Designing a Minibinder Against a TraR/DksA Family Regulator

The target is a TraR/DksA family transcriptional regulator from Actinomycetota; proteins of this family are best known for acting on bacterial RNA polymerase. The sequence shown may be a single domain of it.

Target: MARVLHDRTISQLRARLEEEQSRILGLIGVYGQAMEEARMAEGAGERSSDPASAEAGAAATDYETQMSLQRNASLLLEKVNDALSKMDRNTYGDCDMCGKPIPVARLRYLPYIDSCIECAARS

The binder is a 68-residue minibinder, and this is the first incumbent.

Starting binder: DEDEEDEERRRRRRRRLRVLLRLAKRIMKDLKKFLKSPGISKSNRKQARKNLRQVFRIIQKLMQELKA

Co-folded model of the target and the binder:
């Protein structure tokens, strides 16, 4: 694709993508660590009577919920990483479907979008 | 003693659920922002809507369990 974006614009959008990457990674890491710390603080007082108790079942359910939420956050992280990779390959701003340039105004709104309006509406 | 241990167990569970609720609400906000962009492919939009429904159900379940 012929690059129509100014180097300064690319640098600004890259900085925003790197901030978003750090934010999402931090979200996944901070809540995961907080959850683990809460579990460890609570596990020290474990009851002796029944390991298959409601407590054990509740902990397993909470862990599955945590994993589901982390998988959902990973969707967004994947899009951010894809956009950064395109910047490294000098293909950032090209529609994934047709190769046509995505208008810069849309990239400024959400830097990791991957399709022009026409292709997004069609697919 | 058992009453105190039961209350501490419930308190521990509530702490875990609050952490999960904060995470879920933040992810929901991010997915909504993603879905507001018209430059997202139909396939990615469909996947994000599926994910948003899952997160919304999790939020409802967590809020209900925190009321109990």
């Amino acid at each position: 694709m012929a690059r129509v974006l100014h180097d300064r614009t690319i640098s600004q959008l890259r900085a925003r993508l790197e901030e978003e990457q750090s934010r999402i990674l931090g979200l996944i890491g901070v809540y995961g660590q907080a959850m683990e710390e809460a579990r460890m603080a609570e596990g020290a007082g474990e009851r002796s009577s029944d390991p298959a108790s409601a407590e054990a079942g509740a902990a397993a359910t909470d862990y599955e919920t945590q994993m589901s939420l982390q998988r959902n956050a990973s969707l967004l992280l994947e899009k951010v990483n894809d956009a950064l990779s395109k910047m490294d390959r000098n293909t950032y701003g090209d529609c994934d479907m047709c190769g046509k340039p995505i208008p810069v105004a849309r990239l400024r709104y959400l830097p990791y979008i991957d399709s022009c309006i026409e292709c997004a509406a069609r697919s | 003693d058992e009453d105190e241990e039961d209350e501490e167990r419930r308190r521990r569970r509530r702490r875990r659920l609050r952490v999960l609720l904060r995470l879920a609400k933040r992810i929901m906000k991010d997915l909504k922002k993603f879905l507001k962009s018209p430059g997202i492919s139909k396939s990615n939009r469909k996947q994000a809507r599926k994910n948003l429904r899952q997160v919304f159900r999790i939020i409802q379940k967590l809020m209900q369990e925190l009321k109990a």

Every structure and every outcome here comes from computation; nothing has been measured at the bench.

The site is mostly helical. Target residues L27, Y31, M35, L69 and L76 offer a greasy surface, with acidic E42, E55 and D62 nearby. A second patch, around Y109 to S123, is mostly loop. The binder's first helix lays L20, L23, A24 and I27 on the greasy surface and points R9, R13 and R16 toward the acids. Its loop and second helix add S37, G39, K42, N44, N51, V55 and I58. Each mutant below is built on the incumbent of the moment.

1. Would the R13K/S37V/S41H mutant hurt the binder's predicted grip on the target? In the incumbent, R13 packs against the target's A58 and forms a salt bridge with D62, S37 sits on Y109, and S41 lightly grazes D114, S115, A120 and S123. Yes, predicted binding weakens greatly, and the incumbent stays. The model finds no reliable placement for the mutant, so there are no new contacts to read. Lysine keeps the positive charge at 13, and nothing here separates the three mutations.

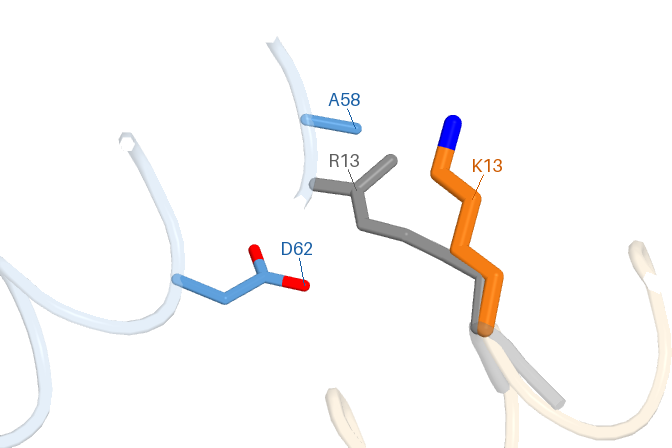
Close-up of R13K laid onto the earlier design's pose, with the old side chain in gray, the new one in orange, and target residues A58 and D62 in blue. Here and below, any dashes link polar atoms that lie close in one sampled model; the discussion ignores those that don't recur across predictions.

2. I'm tempted to drop I27D from the panel. Would that mean missing a better binder? I27 sits in the first helix and packs against the target's L69, N72 and A73. No, drop it; predicted binding falls sharply, and the incumbent stays. No trustworthy pose emerges. The likely reason is that a negative charge is a poor partner for the greasy surface around L69 and A73.

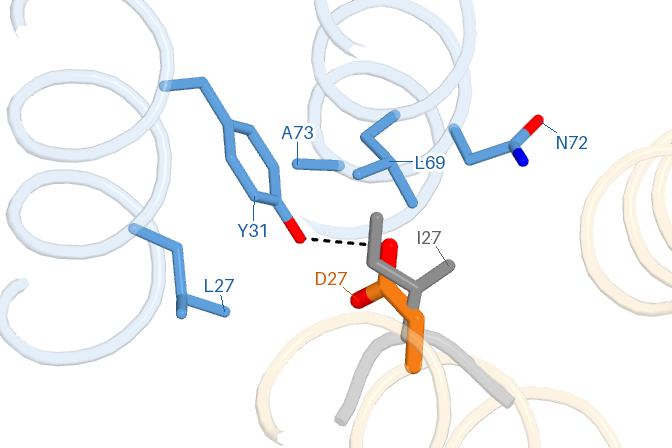
Close-up of I27D with target residues L27, Y31, L69, N72 and A73.

3. Verdict on L20M? L20, in the first helix, touches the target's M35, D62, T65, Q66 and L69. Detrimental: the model expects weaker binding, and the incumbent stays. M20 keeps most of these neighbors and adds Y31 but loses M35, while the binder's K61 gains a hydrogen bond to T65. Perhaps the longer, more flexible side chain fills this spot less well than leucine.

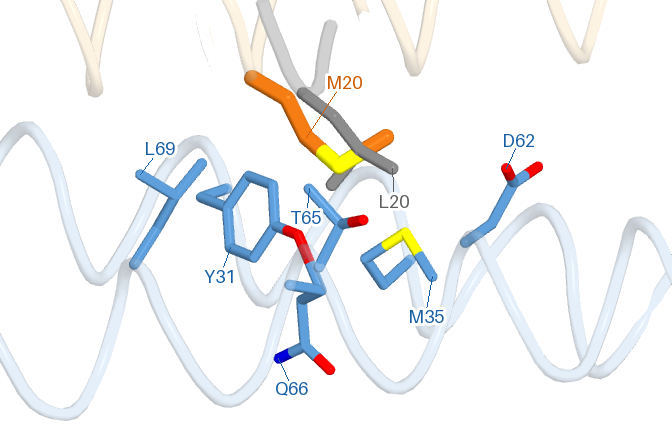
Close-up of L20M with target residues Y31, M35, D62, T65, Q66 and L69.

4. Would the F34L mutant hurt the binder's predicted grip? F34, near the end of the first helix, packs against the target's L76, K79 and Y112. No, it improves predicted binding, and F34L becomes part of the incumbent. L34 keeps K79, gives up L76 and Y112, and picks up L110; nearby, the binder's P38 now reaches R106. The smaller side chain may settle more easily here, though the contacts alone don't prove it.

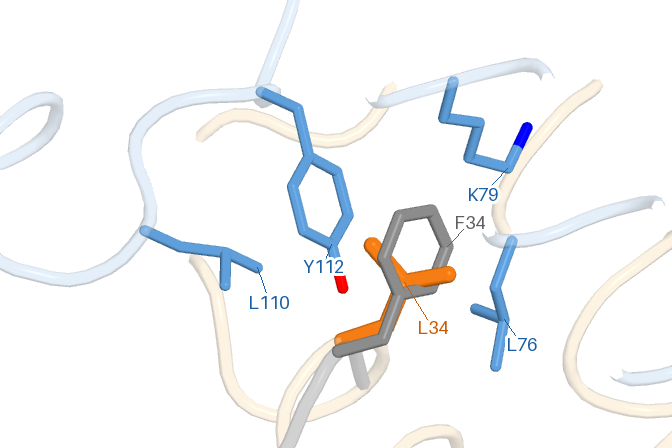
Close-up of F34L with target residues L76, K79, L110 and Y112.

5. I'm tempted to drop V19M. Would that mean missing a better binder? V19 rests against the target's A34 and M35. No, drop it; predicted binding declines, and the incumbent stays. M19 holds A34 but loses M35. Contacts also vanish elsewhere: L20 with D62, R22 with Y31, and L34 with K79. A new hydrogen bond from the binder's K61 to T65 doesn't appear to compensate. The longer side chain probably suits this spot less well.

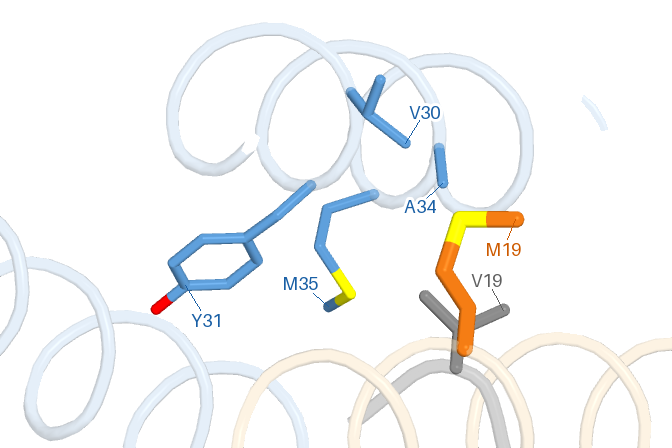
Close-up of V19M with target residues V30, Y31, A34 and M35.

6. Verdict on K42L/Q54R/I58V? All three sit in the second helix. K42 packs against the target's S123, Q54 hydrogen-bonds to S68 and N72, and I58 packs against L69. Strongly detrimental, by prediction, so the incumbent stays. The mutant has no dependable pose. The set removes a positive charge, adds another and trims a greasy side chain, and the result can't be pinned on any one of these.

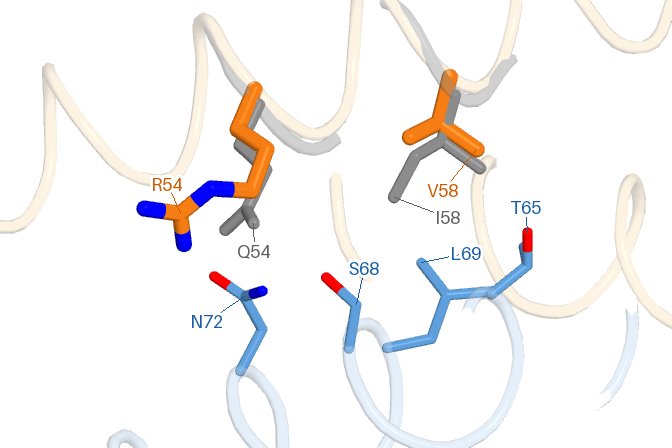
Close-up of Q54R and I58V laid onto the earlier design's pose, with target residues T65, S68, L69 and N72.

7. Would the V19I/L23M/Q54N mutant hurt the binder's predicted grip? V19 touches the target's A34 and M35; L23 touches L27, Y31 and L69; Q54 hydrogen-bonds to S68 and N72. No, it improves predicted binding by a wide margin, and all three mutations join the incumbent. I19 keeps its neighbors and adds Y31, and M23 keeps its own and adds Q70. N54 holds S68 but not N72, and the binder's N51 also loses its hydrogen bond to N72. Fuller greasy contact in the first helix may outweigh those losses, but the three mutations are not separated.

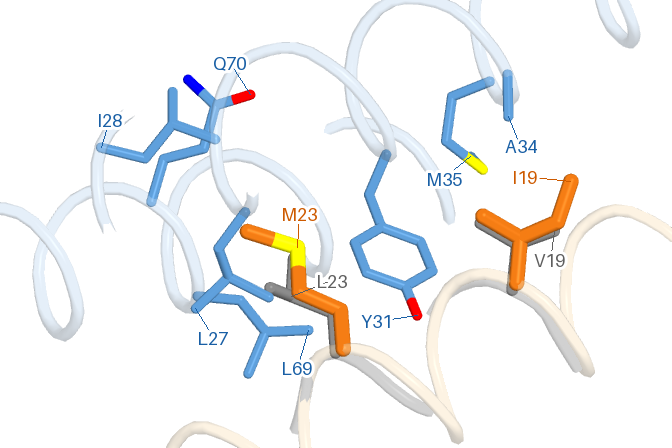
Close-up of V19I and L23M with target residues L27, I28, Y31, A34, M35, L69 and Q70.

8. I'm tempted to drop E5N/S37I/N54W. Would that mean missing a better binder? E5 has no steady contact with the target, S37 packs against Y109, and N54 hydrogen-bonds to S68. No, drop it; predicted binding falls sharply, and the incumbent stays. No credible pose is found. Bulky tryptophan in place of a small polar residue is one suspect, but S37I changes a contact residue too.

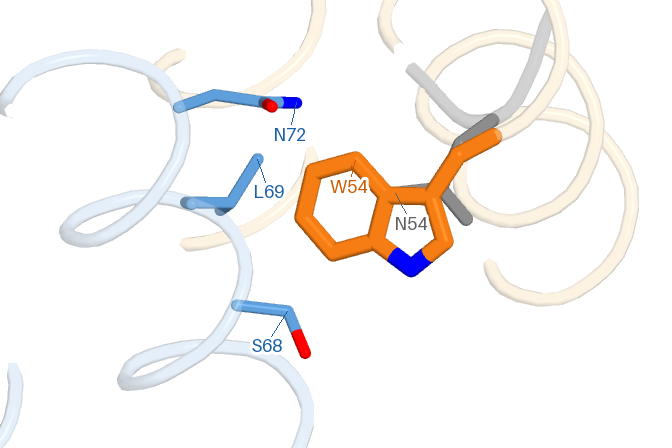
Close-up of N54W with target residues S68, L69 and N72.

9. Verdict on K42R? K42, at the start of the second helix, packs against the target's S123. Neutral: predicted binding is about the same, and the incumbent stays. R42 still packs against S123, and its side chain now hydrogen-bonds to that residue's backbone. Since both residues are long and positively charged, a small effect is unsurprising.

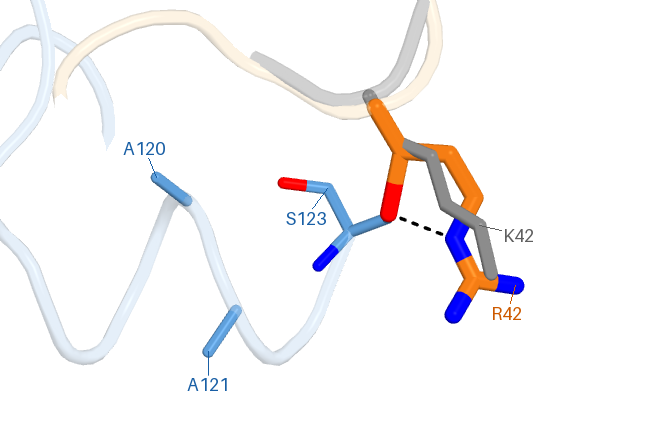
Close-up of K42R with target residues A120, A121 and S123.

10. Would the D30E/K33Y/S41F mutant hurt the binder's predicted grip? D30 forms a salt bridge with the target's R23 and packs against L76, though it sits near the like charge of E20. K33 packs against Y109 and L110, close to the like-charged R16, and S41 barely brushes D114 and S115. Yes, predicted binding weakens greatly, and the incumbent stays. E30 loses the salt bridge, Y33 keeps only L110, and F41 moves onto M97 and S123. The binder's N44 also loses its hydrogen bond to D114. Lost polar contacts may contribute, but the mutations come as a set.

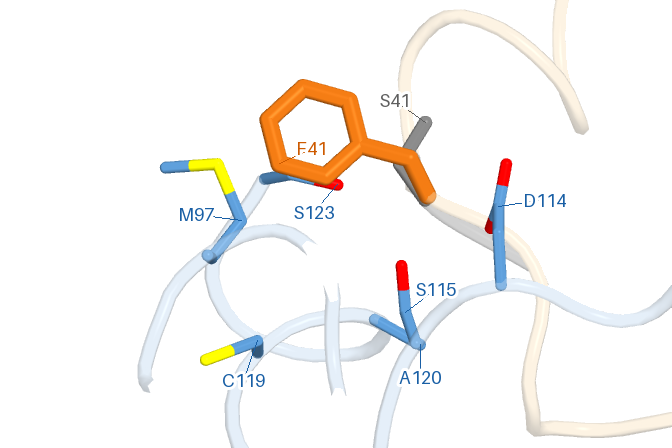
Close-up of S41F with target residues M97, D114, S115, C119, A120 and S123.

11. I'm tempted to drop L17F/R22I. Would that mean missing a better binder? L17 only skims the target's D62, while R22 packs against Y31. No, drop it; predicted binding falls sharply, and the incumbent stays. The model can't place this mutant reliably. One mutation adds bulk and the other removes a positive charge, and which matters more is unknown.

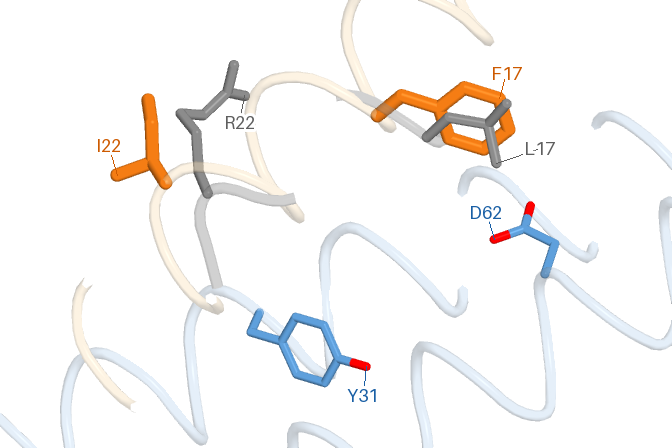
Close-up of L17F and R22I with target residues Y31 and D62.

12. Verdict on A24L/K42L? A24 packs against the target's L69 from the first helix, and K42 against S123 from the second. Strongly detrimental, by prediction, and the incumbent stays. Again no reliable pose appears. Leucine may be too large for position 24, but K42L also removes a charge, so the cause remains open.

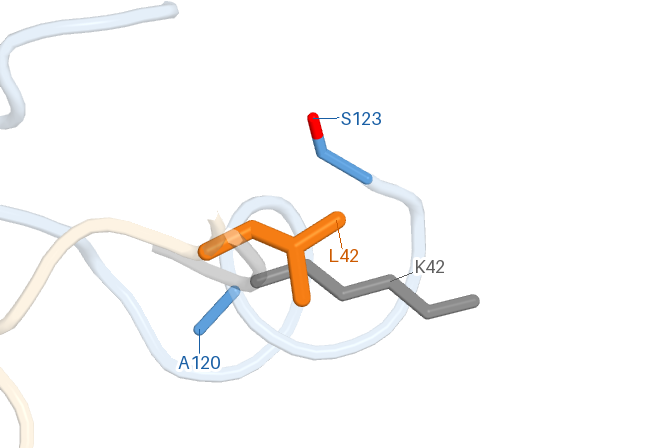
Close-up of K42L laid onto the earlier design's pose, with target residues A120 and S123.

13. Would the L31Q mutant hurt the binder's predicted grip? L31 lightly touches the target's N72 and L76. No, predicted binding holds steady, and the incumbent stays. Q31 hydrogen-bonds to N72 and the binder's I27 also reaches N72, while L34 loses L110. The polar gain may roughly offset the greasy contact given up.

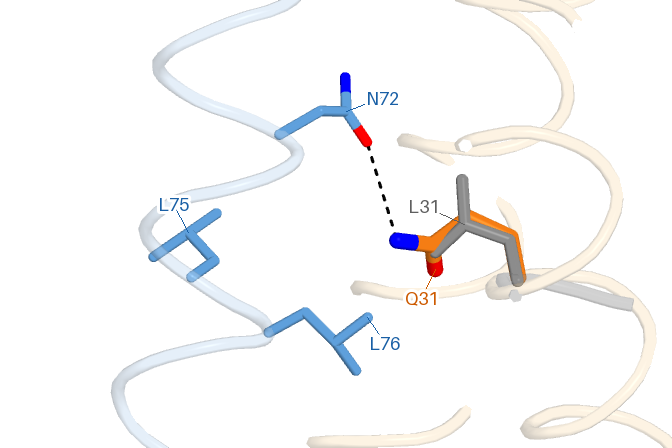
Close-up of L31Q with target residues N72, L75 and L76.

14. I'm tempted to drop L17N/I27Y/N54Y. Would that mean missing a better binder? L17 skims the target's D62, I27 packs against L69 and A73, and N54 hydrogen-bonds to S68. No, drop it; predicted binding falls sharply, and the incumbent stays. No dependable pose results. Two of the mutations put large aromatic rings where smaller side chains sat, which may cause crowding, but neither is tested alone.

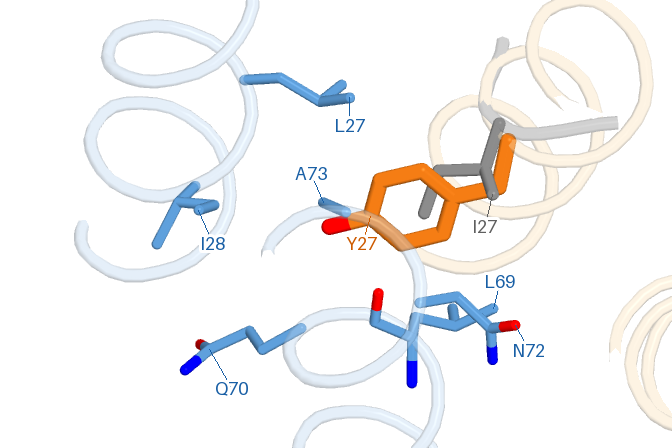
Close-up of I27Y laid onto the earlier design's pose, with target residues L27, I28, L69, Q70, N72 and A73.

15. Verdict on A24Y? A24 is a small residue facing the target's L69. Strongly detrimental, by prediction, and the incumbent stays. Y24 touches T61 instead, and the whole binder adopts a different pose. With only one mutation in play, the likely reason is size: tyrosine is much bulkier than alanine.

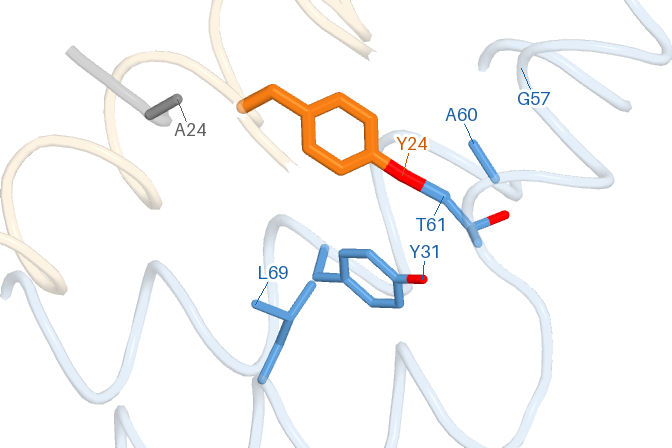
Close-up of A24Y with target residues Y31, G57, A60, T61 and L69.

16. Would the R26P/K42R mutant hurt the binder's predicted grip? R26 packs against the target's L27, and K42 against S123. No, it improves predicted binding, and both mutations join the incumbent. P26 still packs against L27, and R42 still packs against S123, now with a hydrogen bond from its own backbone to that residue. Elsewhere L31 gains L76, I58 gains T65, and S41's backbone bonds to S115, while R16 loses A38. K42R alone was neutral on this same incumbent, so R26P, alone or with it, probably matters. Proline is usually awkward within a helix, and the contacts don't fully explain the gain.

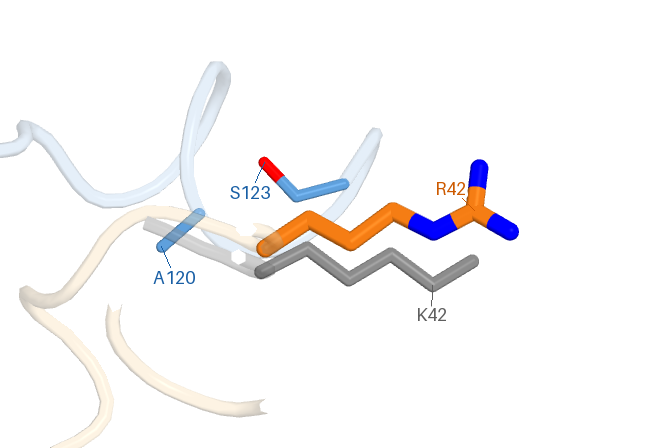
Close-up of K42R with target residues A120 and S123.

17. I'm tempted to drop L20V. Would that mean missing a better binder? L20 touches the target's M35, D62, T65, Q66 and L69. No, drop it; predicted binding falls sharply, and the incumbent stays. V20 keeps only Q66. M23 gains some contacts, including V30, but R12 loses E42, R13 loses A58 and R16 loses M35. The shorter side chain probably leaves the spot underfilled.

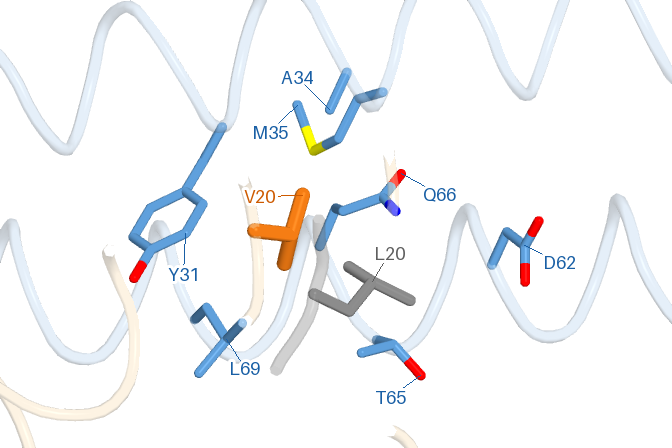
Close-up of L20V with target residues Y31, M35, A34, D62, T65, Q66 and L69.

The last incumbent is the overall best, and it is predicted to bind far better than the start. It carries V19I, L23M, R26P, F34L, K42R and Q54N.

Final binder: DEDEEDEERRRRRRRRLRILLRMAKPIMKDLKKLLKSPGISRSNRKQARKNLRNVFRIIQKLMQELKA

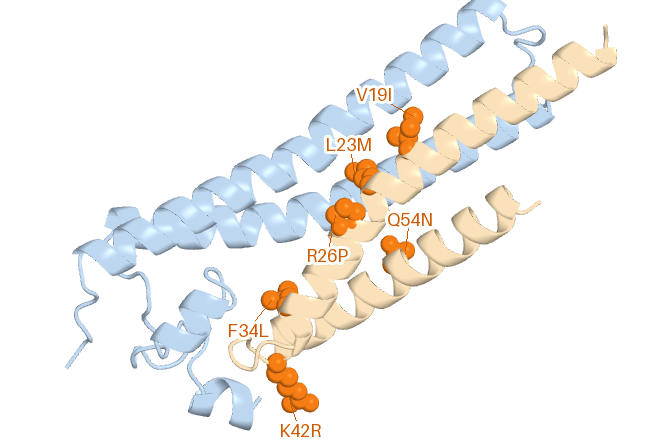
The whole final complex, with the target in pale blue, the binder in pale orange, and the side chains that differ from the start as orange spheres.

What does this target want from a binder? The predictions favor a first helix with a well-fitted greasy face. Position 20 wants leucine, since methionine and valine both do worse. Position 27 wants a greasy side chain and rejects a negative charge, and position 24 is best kept small. Isoleucine at 19 and methionine at 23 belong to the best design, though they were only tested together, along with Q54N; methionine at 19 does worse. Leucine suits 34 better than phenylalanine, and 31 tolerates either leucine or glutamine.

Around that face, R9, R12, R13 and R16 meet the target's acidic E42, E46, E55 and D62. Keeping these positive charges makes sense, although no arginine here was tested alone. In the second helix, V55 and I58 add greasy contact with L69, and N54 hydrogen-bonds to S68 and N72. At 42, lysine and arginine perform alike; leucine appears only in mutants that fail, always with other mutations. Large aromatics at 54 and changes at 30, 33, 37 and 41 also deserve caution, with the same doubt, because each was tried only in combination.